# Shaping an antibody Fv against a CsbD-like protein

The starting design is an antibody Fv set against a CsbD-like domain-containing protein from Roseobacteraceae.

Target: MDQDRIEGNWTQIKGKLREIYGDLTDDDLEEARGEREQMIGRLQAKVGKDKDEVRRDVDNILSGY

Starting design: VH: QVQLVQSGAEVKKPGSSVKVSCKASGGTVNSKNFSWVRQAPGQGLEWMGWINTYTGRTNYAQKFQGRVIITADESSNTAYMELNSLKSEDTAVYYCAKDVFRDDPSTGIPLNRGLAIWGQGTMVTVSS VL: DIVLTQTPLSLPVSLGDQASISCRSSQSLVDSDGFTYLHWYLQKPGQSPKLLIYKASNRASGVPDRFSGSGSGTDFTLKISRVEAEDLGVYFCSQDFDPRSITFGAGTKLELK

A model of the two together, with the target as the first chain:
């Protein structure tokens, strides 16, 4: 998925991320905003899950966009 | 529709602890968050904390920090709230509640945050 | 913590009246996503609270259109255009702008004169 598709759906992607990672603030999500691999790494730092688990979570969310 | 069913009423002595359960059933709600809210007789609503059952992360209101422990069993869709060192002022109805993470198809507005589903409440009475 | 101040604390009405309930926040509830994280609940006597309005102005499923929410920033209003008996109870505003510290207003009791 390229950056333009993430940018075009960011509000919806944030909503799905909050469903899984419910204590993230909007500031946390905006700090994680970026290209797919940047977002995965930034989210991992915030949620404390294994990187492969975060990658699966992110890829599952992005598969709908 | 998702229902939250709580454990039954309890009578406790001061200094003891109580653990209330809340089981989610009957629906397809993807939200992983369980909040606990209490209401003393004739009083308003007081948020105690919540758990994300997927990450295991908890957040507690400052007033209850150190006395409340919220846990969950994701396999059974059940959250628990344990309140320690009970005092008479802890006499209240304890509710669990969940947000509902789904898009509103008519507006496209995500229905996240906001406690859309509430349990029936559990009366906890603390008396000597 | 974000403080929510509701006025009035008691609102006596006759059936068919318009009712208006205010909630004022100690800080703006508009997040960087553009949404306002203020919600309204109704608790009827002997019942659990029920979500009425979410994100300031959106009616929850099954809520009649005589209920409307408005406001932005720090000042919010819930209006009932024509009060019915089923509307009686206590109305709470709540914020989850800070998802780590959810707070409620003290409540407004809507009751018959």
């Amino acid at each position: 998925m390229d950056q333009d598709r993430i940018e075009g759906n960011w509000t919806q992607i944030k909503g799905k991320l909050r469903e899984i990672y419910g204590d993230l603030t909007d500031d946390d999500l905006e700090e994680a905003r970026g290209e797919r691999e940047q977002m995965i790494g930034r989210l991992q730092a915030k949620v404390g899950k294994d990187k492969d688990e975060v990658r699966r979570d992110v890829d599952n969310i992005l598969s709908g966009y | 529709q998702v229902q939250l069913v709580q454990s039954g009423a309890e009578v406790k002595k001061p200094g003891s602890s109580v653990k209330v359960s809340c089981k989610a059933s009957g629906g397809t709600v993807n939200s992983k968050n369980f909040s606990w809210v209490r209401q003393a007789p004739g009083q308003g609503l007081e948020w105690m904390g919540w758990i994300n059952t997927y990450t295991g992360r908890t957040n507690y209101a400052q007033k209850f920090q150190g006395r409340v422990i919220i846990t969950a069993d994701e396999s059974s869709n059940t959250a628990y709230m344990e309140l320690n060192s009970l005092k008479s002022e802890d006499t209240a109805v304890y509710y669990c509640a969940k947000d509902v993470f789904r898009d509103d198809p008519s507006t496209g507005i995500p229905l996240n945050r906001g406690l859309a589903i509430w349990g029936q409440g559990t009366m906890v009475t603390v008396s000597s | 913590d974000i403080v929510l101040t509701q006025t009035p604390l008691s609102l006596p009405v006759s059936l068919g009246d318009q009712a208006s309930i205010s909630c004022r926040s100690s800080q703006s509830l508009v997040d960087s996503d553009g949404f306002t994280y203020l919600h309204w609940y109704l608790q009827k006597p002997g019942q659990s609270p029920k979500l009425l309005i979410y994100k300031a102005s959106n009616r929850a499923s099954g809520v009649p259109d005589r209920f409307s929410g408005s406001g932005s920033g720090t000042d919010f209003t819930l209006k009932i255009s024509r009060v019915e008996a089923e509307d009686l109870g206590v109305y709470f505003c709540s914020q989850d702008f800070d998802p780590r510290s959810i707070t409620f207003g003290a409540g407004t009791k809507l009751e018959l004169k």

Numbering is sequential along each chain. Binder residues are marked HC (heavy chain) or LC (light chain).

CDR-H2 lies across target Ile20 to Asp23, where a helix gives way to a loop, while HC Asn30 and Phe101 meet target Glu19. HC Arg57 and LC Arg100 form salt bridges with target Asp23 and Asp28, respectively, and CDR-L1 faces target Arg18 and Asp26. All structures and outcomes here are predictions, and real binding may differ.

## Around the target's acidic loop

What does HC Asn52Asp/Asn112Asp do? The variant comes out behind the start in the prediction. HC Asn52 hydrogen-bonds to the backbone of target Ile20, and HC Asn112 grazes target Gly15 and Arg18. Added negative charge may suit this acidic region poorly, but the variant cannot be placed reliably, so its contacts are unknown.

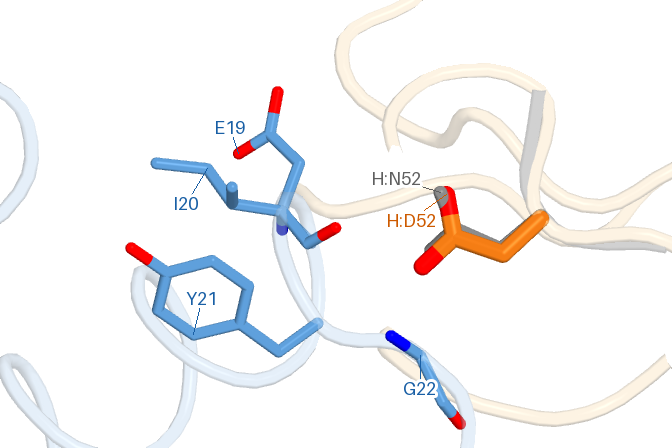
HC Asn52Asp is overlaid on the earlier pose, with the old side chain gray, the new one orange and target Glu19 to Gly22 blue. Only one of the repeated predictions is pictured each time, with dashes for its possible hydrogen bonds; only those that persist from model to model count as bonds in the text.

How does HC Asn30Lys/LC Arg100Ser fare? It falls behind. HC Asn30 hydrogen-bonds to target Glu19, while LC Arg100 engages target Asp28 and the Asp23 backbone. No dependable pose emerges. Serine cannot keep the salt bridge, though either mutation could be responsible.

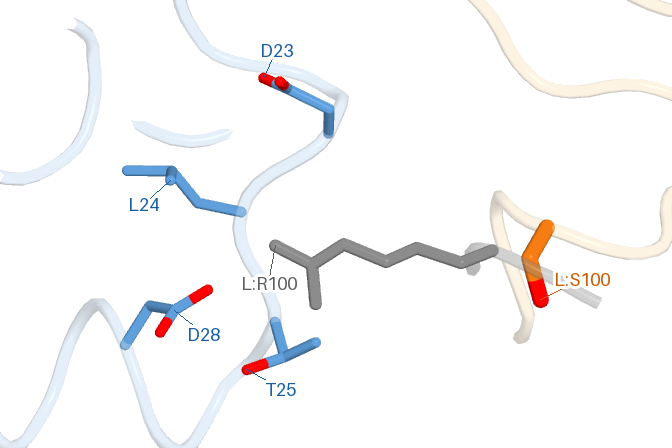
LC Arg100Ser is shown with target Asp23, Thr25 and Asp28.

What about HC Asn52Leu alone? The prediction puts it behind the start. Leucine is similar in size to asparagine, but its side chain cannot hydrogen-bond to target Ile20. The placement becomes uncertain, suggesting that the starting interface needs this bond.

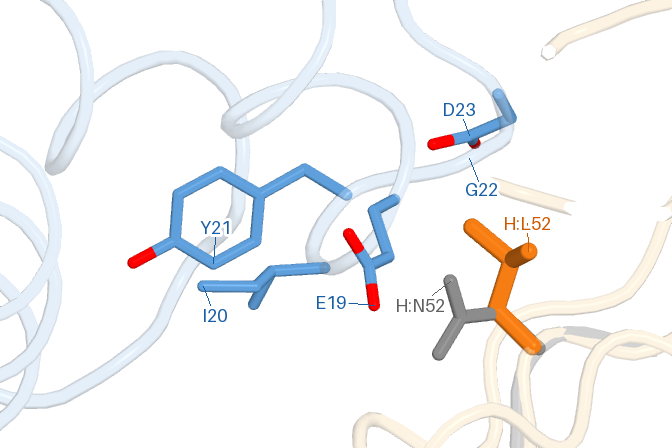
HC Asn52Leu is overlaid on the earlier pose beside target Glu19 to Asp23.

Where does LC Pro99Thr, in CDR-L3, land? It comes out about level and is not kept. Proline's packing against target Thr25 gives way to a hydrogen bond with the target Asp23 backbone. LC Arg100 loses its own bond to that backbone, so the changes may cancel.

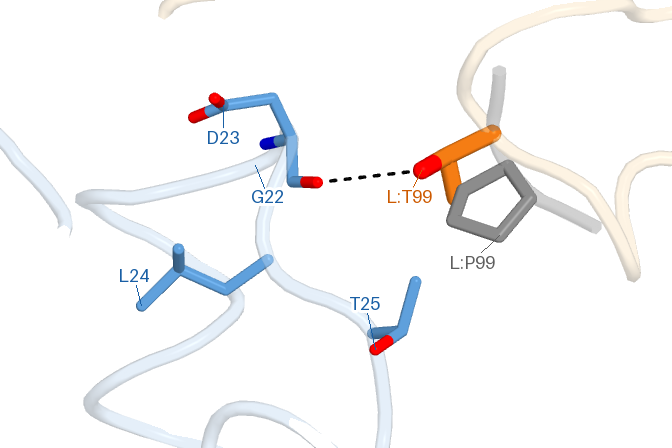
LC Pro99Thr appears with target Gly22 to Thr25.

What follows from HC Thr55Asp/LC Arg100His? This variant trails the start and has no reliable pose. HC Thr55 rests against target Tyr21, where a charge may be unwelcome. Histidine, shorter than arginine and mostly neutral, is also unlikely to preserve the salt bridge to target Asp28.

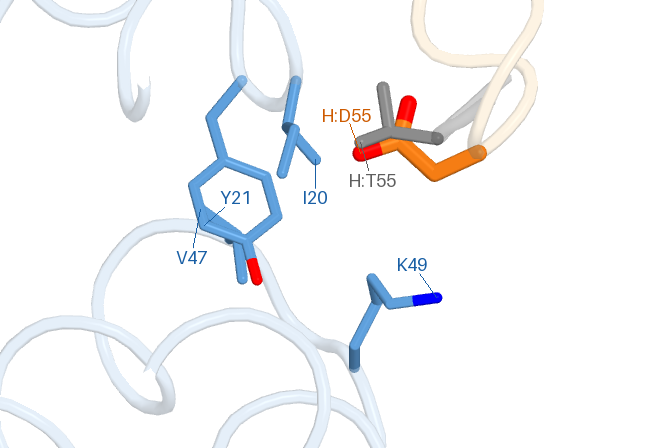
HC Thr55Asp is overlaid on the earlier pose near target Tyr21 and Lys49.

How does HC Asn30Lys/LC Ser32Ile compare? It comes out behind. The original residues hydrogen-bond to target Glu19 and Asp26, respectively, and the new contacts are unresolved. Isoleucine lacks serine's hydroxyl, and lysine may fit poorly despite its complementary charge.

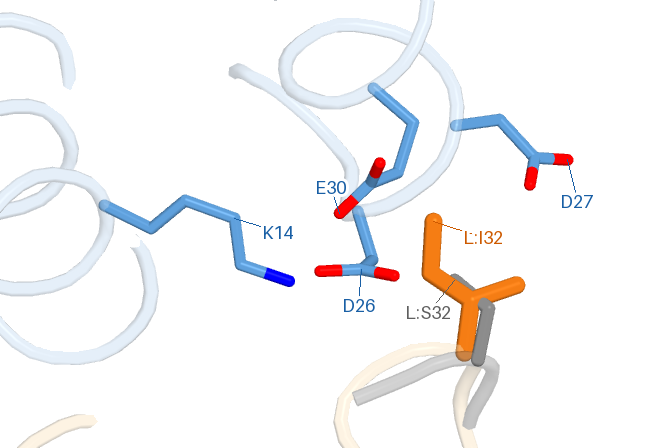
LC Ser32Ile is overlaid on the earlier pose near target Lys14, Asp26 and Glu30.

And HC Thr55Pro? It finishes behind, leaving the start as the best design so far. No trustworthy pose results. Proline may distort the CDR-H2 turn that meets target Tyr21, and like aspartate it lacks threonine's branched shape.

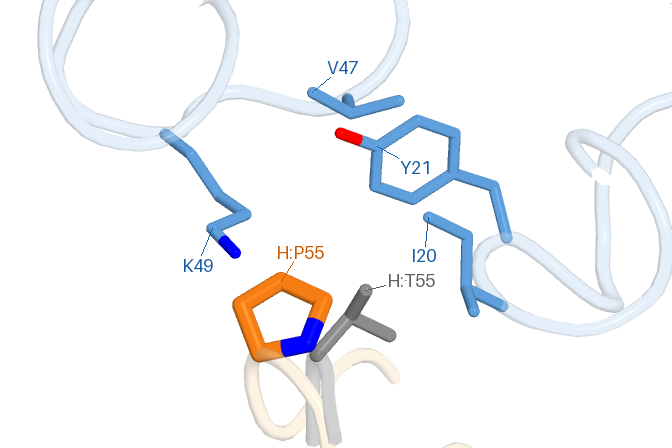
HC Thr55Pro is shown with target Ile20, Tyr21, Val47 and Lys49.

## The target helix and its flanks

What happens with HC Asp103Ser/LC Phe35Thr? The variant comes out ahead and becomes the best design so far. In CDR-H3, HC Asp103 has no stable contact, whereas serine fits against target Gly15 and hydrogen-bonds to Glu19 through both backbone and side chain. Removing an acid near that glutamate plausibly lets the loop approach. LC Thr35 gives up a faint contact with target Thr11. Elsewhere, HC Ser106 gains a backbone hydrogen bond to target Gln12, and LC Asp31 a salt bridge to target Arg18. Neither mutation is tested alone.

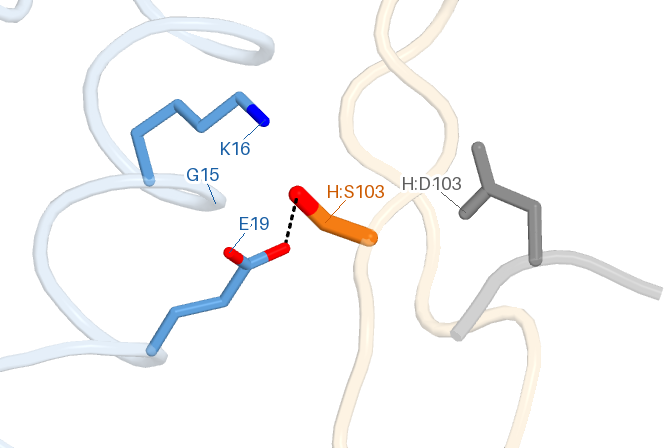
HC Asp103Ser is shown with target Gly15, Lys16 and Glu19, the old binder overlaid on the new pose.

What does LC Asp33Thr do on this background? The prediction is essentially unchanged, so aspartate stays. It now only brushes target Arg18, and threonine only brushes target Lys14 and Asp26, so little seems to be at stake.

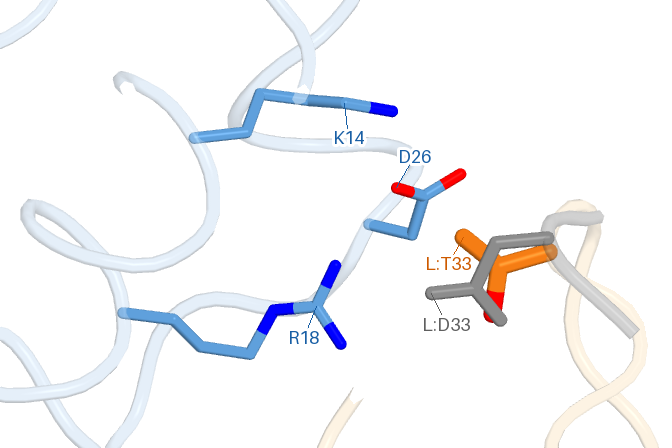
LC Asp33Thr appears with target Lys14, Arg18 and Asp26.

How does HC Arg57Pro/LC Ser32Leu turn out? It drops far behind. HC Arg57 lies against target Val47 and pairs with Asp23, while LC Ser32 hydrogen-bonds to target Asp26. Removing polar partners from both sides of the acidic loop may explain why no convincing pose remains.

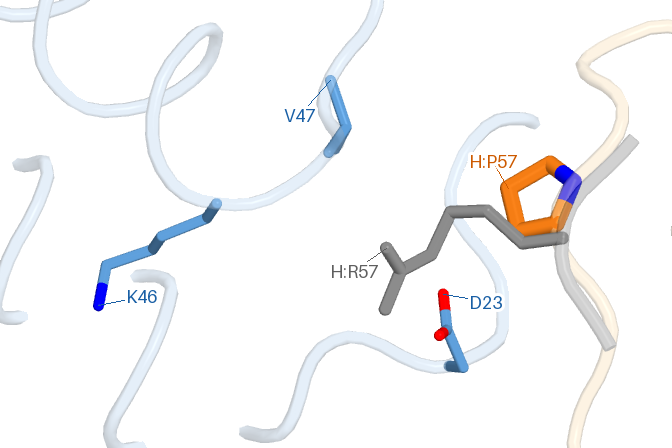
HC Arg57Pro is overlaid on the earlier pose near target Asp23, Lys46 and Val47.

What is the effect of LC Tyr37Trp? It comes out ahead and is carried forward. Tyrosine hydrogen-bonds to target Arg18, whereas tryptophan packs against it. The broader ring probably offers more surface to arginine's long chain and flat charged end. LC Asp33 also gains a salt bridge to target Lys14, although it now sits near the like charges of target Asp26 and Glu30.

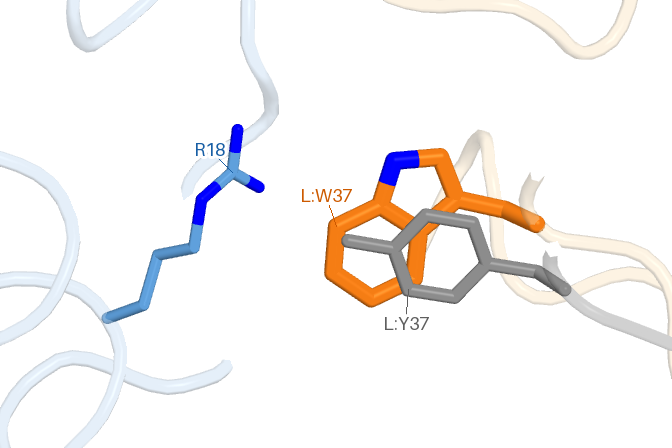
LC Tyr37Trp is shown beside target Arg18.

Where does HC Thr107Leu/LC Asp98His finish? Behind the best design so far. HC Thr107 skims target Thr11 and Gln12, LC Asp98 skims target Thr25, and neither replacement holds a contact. The cost may be indirect: despite some new packing, hydrogen bonds to target Gln12, Lys14 and Lys49 disappear elsewhere.

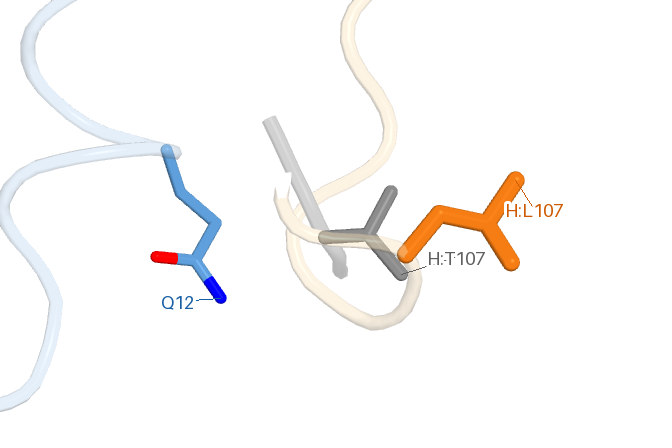
HC Thr107Leu is shown with target Gln12.

## The region around target Glu19 to Asp26

What comes of HC Arg57Tyr/LC Asp33Glu? The prediction places it far behind, without a reliable pose. Tyrosine offers bulk but no salt bridge to target Asp23. Glutamate keeps the charge that pairs with target Lys14, but could extend it toward nearby acids. Both variants lacking HC Arg57 fare very poorly, which implicates the arginine without isolating it.

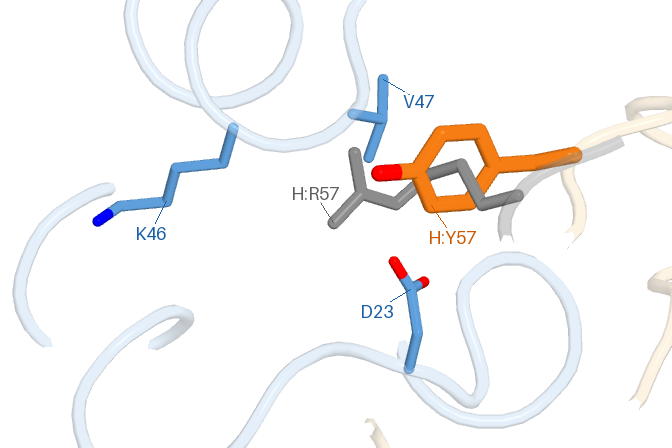
HC Arg57Tyr appears with target Asp23, Lys46 and Val47.

How does HC Asn52Leu fare on the present background? It comes out about even and is not adopted. The hydrogen bond to target Ile20 is exchanged for packing against target Gly22 and Asp23. The same mutation sets the starting design back, so contacts gained since may make that bond dispensable.

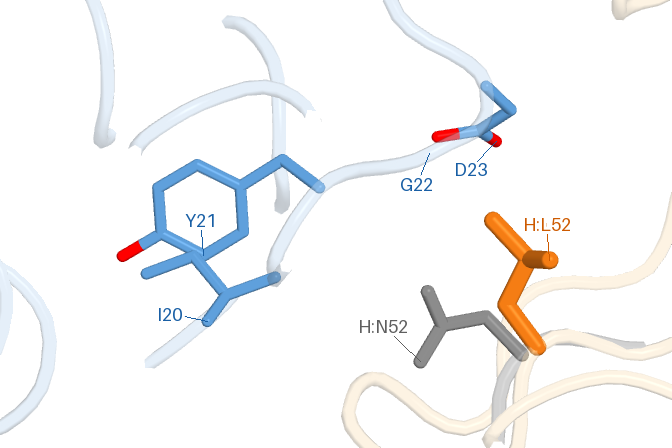
HC Asn52Leu is shown with target Ile20 to Asp23.

What about HC Lys32His, in CDR-H1? It roughly ties, and lysine stays. Lysine grazes target Glu19, and histidine grazes both that residue and Ile20, consistent with a peripheral position. Small contact shifts at HC Tyr54 and Arg57 have no evident net effect.

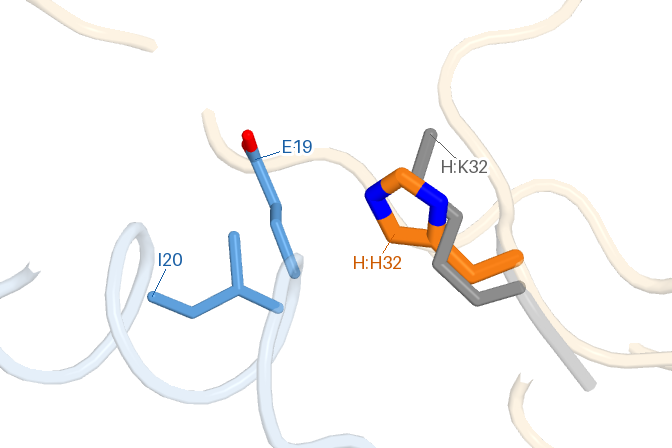
HC Lys32His appears with target Glu19 and Ile20.

How does LC Asp98Leu/Pro99His compare? It comes out behind. The original pair sits by target Thr25, with proline also against target Asp23. Leucine instead packs against target Asp26 and forms a backbone hydrogen bond with it, while histidine meets target Arg18. The heavy chain gains contacts at target Gly22 and Asp23, but HC Tyr54, Asn59 and Ser103 lose hydrogen bonds. These mixed changes do not clearly explain the result.

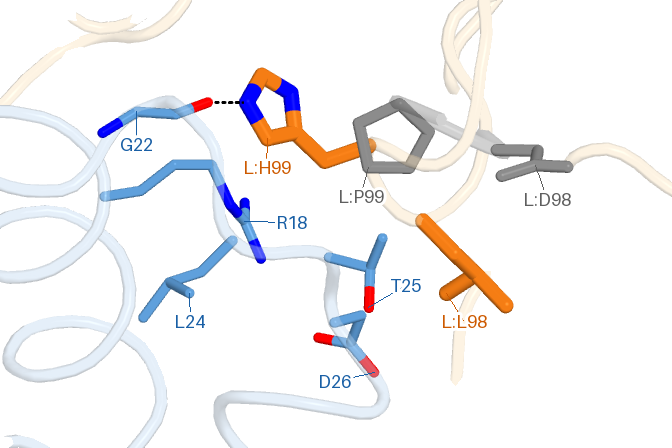
LC Asp98Leu/Pro99His is shown with target Arg18, Thr25 and Asp26, the old binder overlaid on the new pose.

## The helix face from target Thr11 to Glu19

What does HC Ile109Val/LC Thr35Phe do? It comes out far ahead, and both mutations are kept. Neither residue at HC 109 holds a target contact. The restored LC Phe35 now packs against target Thr11, which LC Thr35 does not, and LC Asp33 joins it there. Meanwhile, HC Ser103 loses its side-chain bond to target Glu19. Phenylalanine only grazes target Thr11 in the starting design, so the intervening mutations may position it better, though valine could also contribute by reshaping CDR-H3.

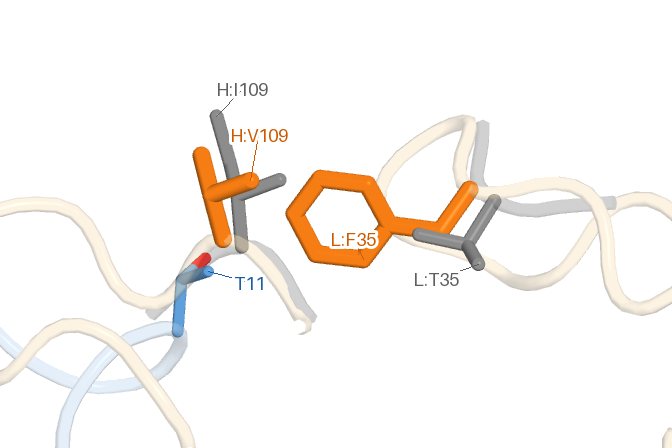
HC Ile109Val/LC Thr35Phe is shown with target Thr11.

Where does HC Phe101Tyr land? About level with the best design so far, so phenylalanine stays. Both rings lie against target Arg18 and Glu19. The hydroxyl adds a hydrogen bond to the target Gly15 backbone, which may only repay the cost of shedding water.

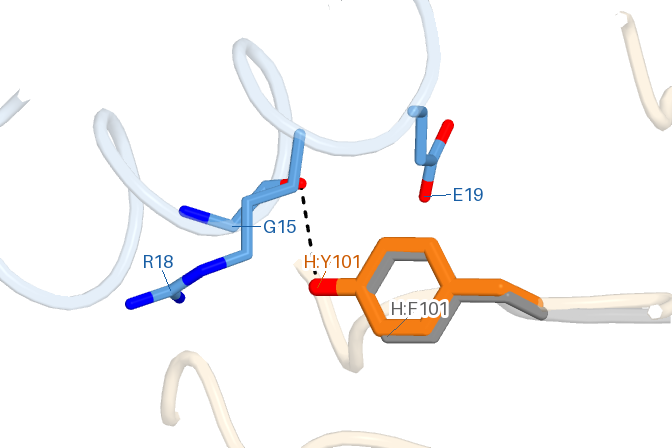
HC Phe101Tyr appears with target Gly15, Arg18 and Glu19.

## The whole interface

The best design overall carries HC Asp103Ser/Ile109Val and LC Tyr37Trp, with LC Phe35 restored. It comes out far ahead of the start, with a confidently predicted interface.

Final design: VH: QVQLVQSGAEVKKPGSSVKVSCKASGGTVNSKNFSWVRQAPGQGLEWMGWINTYTGRTNYAQKFQGRVIITADESSNTAYMELNSLKSEDTAVYYCAKDVFRSDPSTGVPLNRGLAIWGQGTMVTVSS VL: DIVLTQTPLSLPVSLGDQASISCRSSQSLVDSDGFTWLHWYLQKPGQSPKLLIYKASNRASGVPDRFSGSGSGTDFTLKISRVEAEDLGVYFCSQDFDPRSITFGAGTKLELK

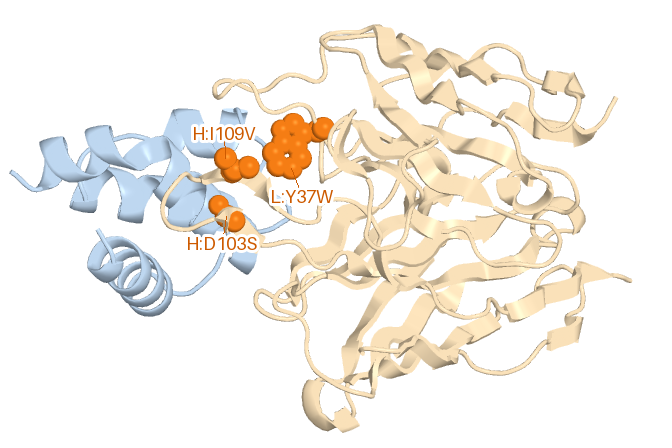
The final complex shows the target in pale blue and the binder in pale orange, with side chains that differ from the start as orange spheres.

Along the target's acidic loop, the predictions favor positive and polar partners: HC Arg57 for Asp23, LC Arg100 for Asp28, and the small hydroxyl of LC Ser32 for Asp26. Beside these, HC Trp50, Tyr54 and Thr55 supply packing across target Ile20 to Asp23.

Along the helix, they favor aromatic surfaces, with LC Trp37 and HC Phe101 against target Arg18 and LC Phe35 against target Thr11. Neutral polar residues at HC 30 and 103 appear to suit target Glu19.

The predictions argue against removing the interface arginines, adding acids at HC 52 or 55, placing proline at HC 55, or putting a bulky hydrophobic residue at LC 32, although most of that evidence comes from paired mutations. An extra hydrogen bond need not improve predicted binding, and a mutation's effect can change as the surrounding interface changes.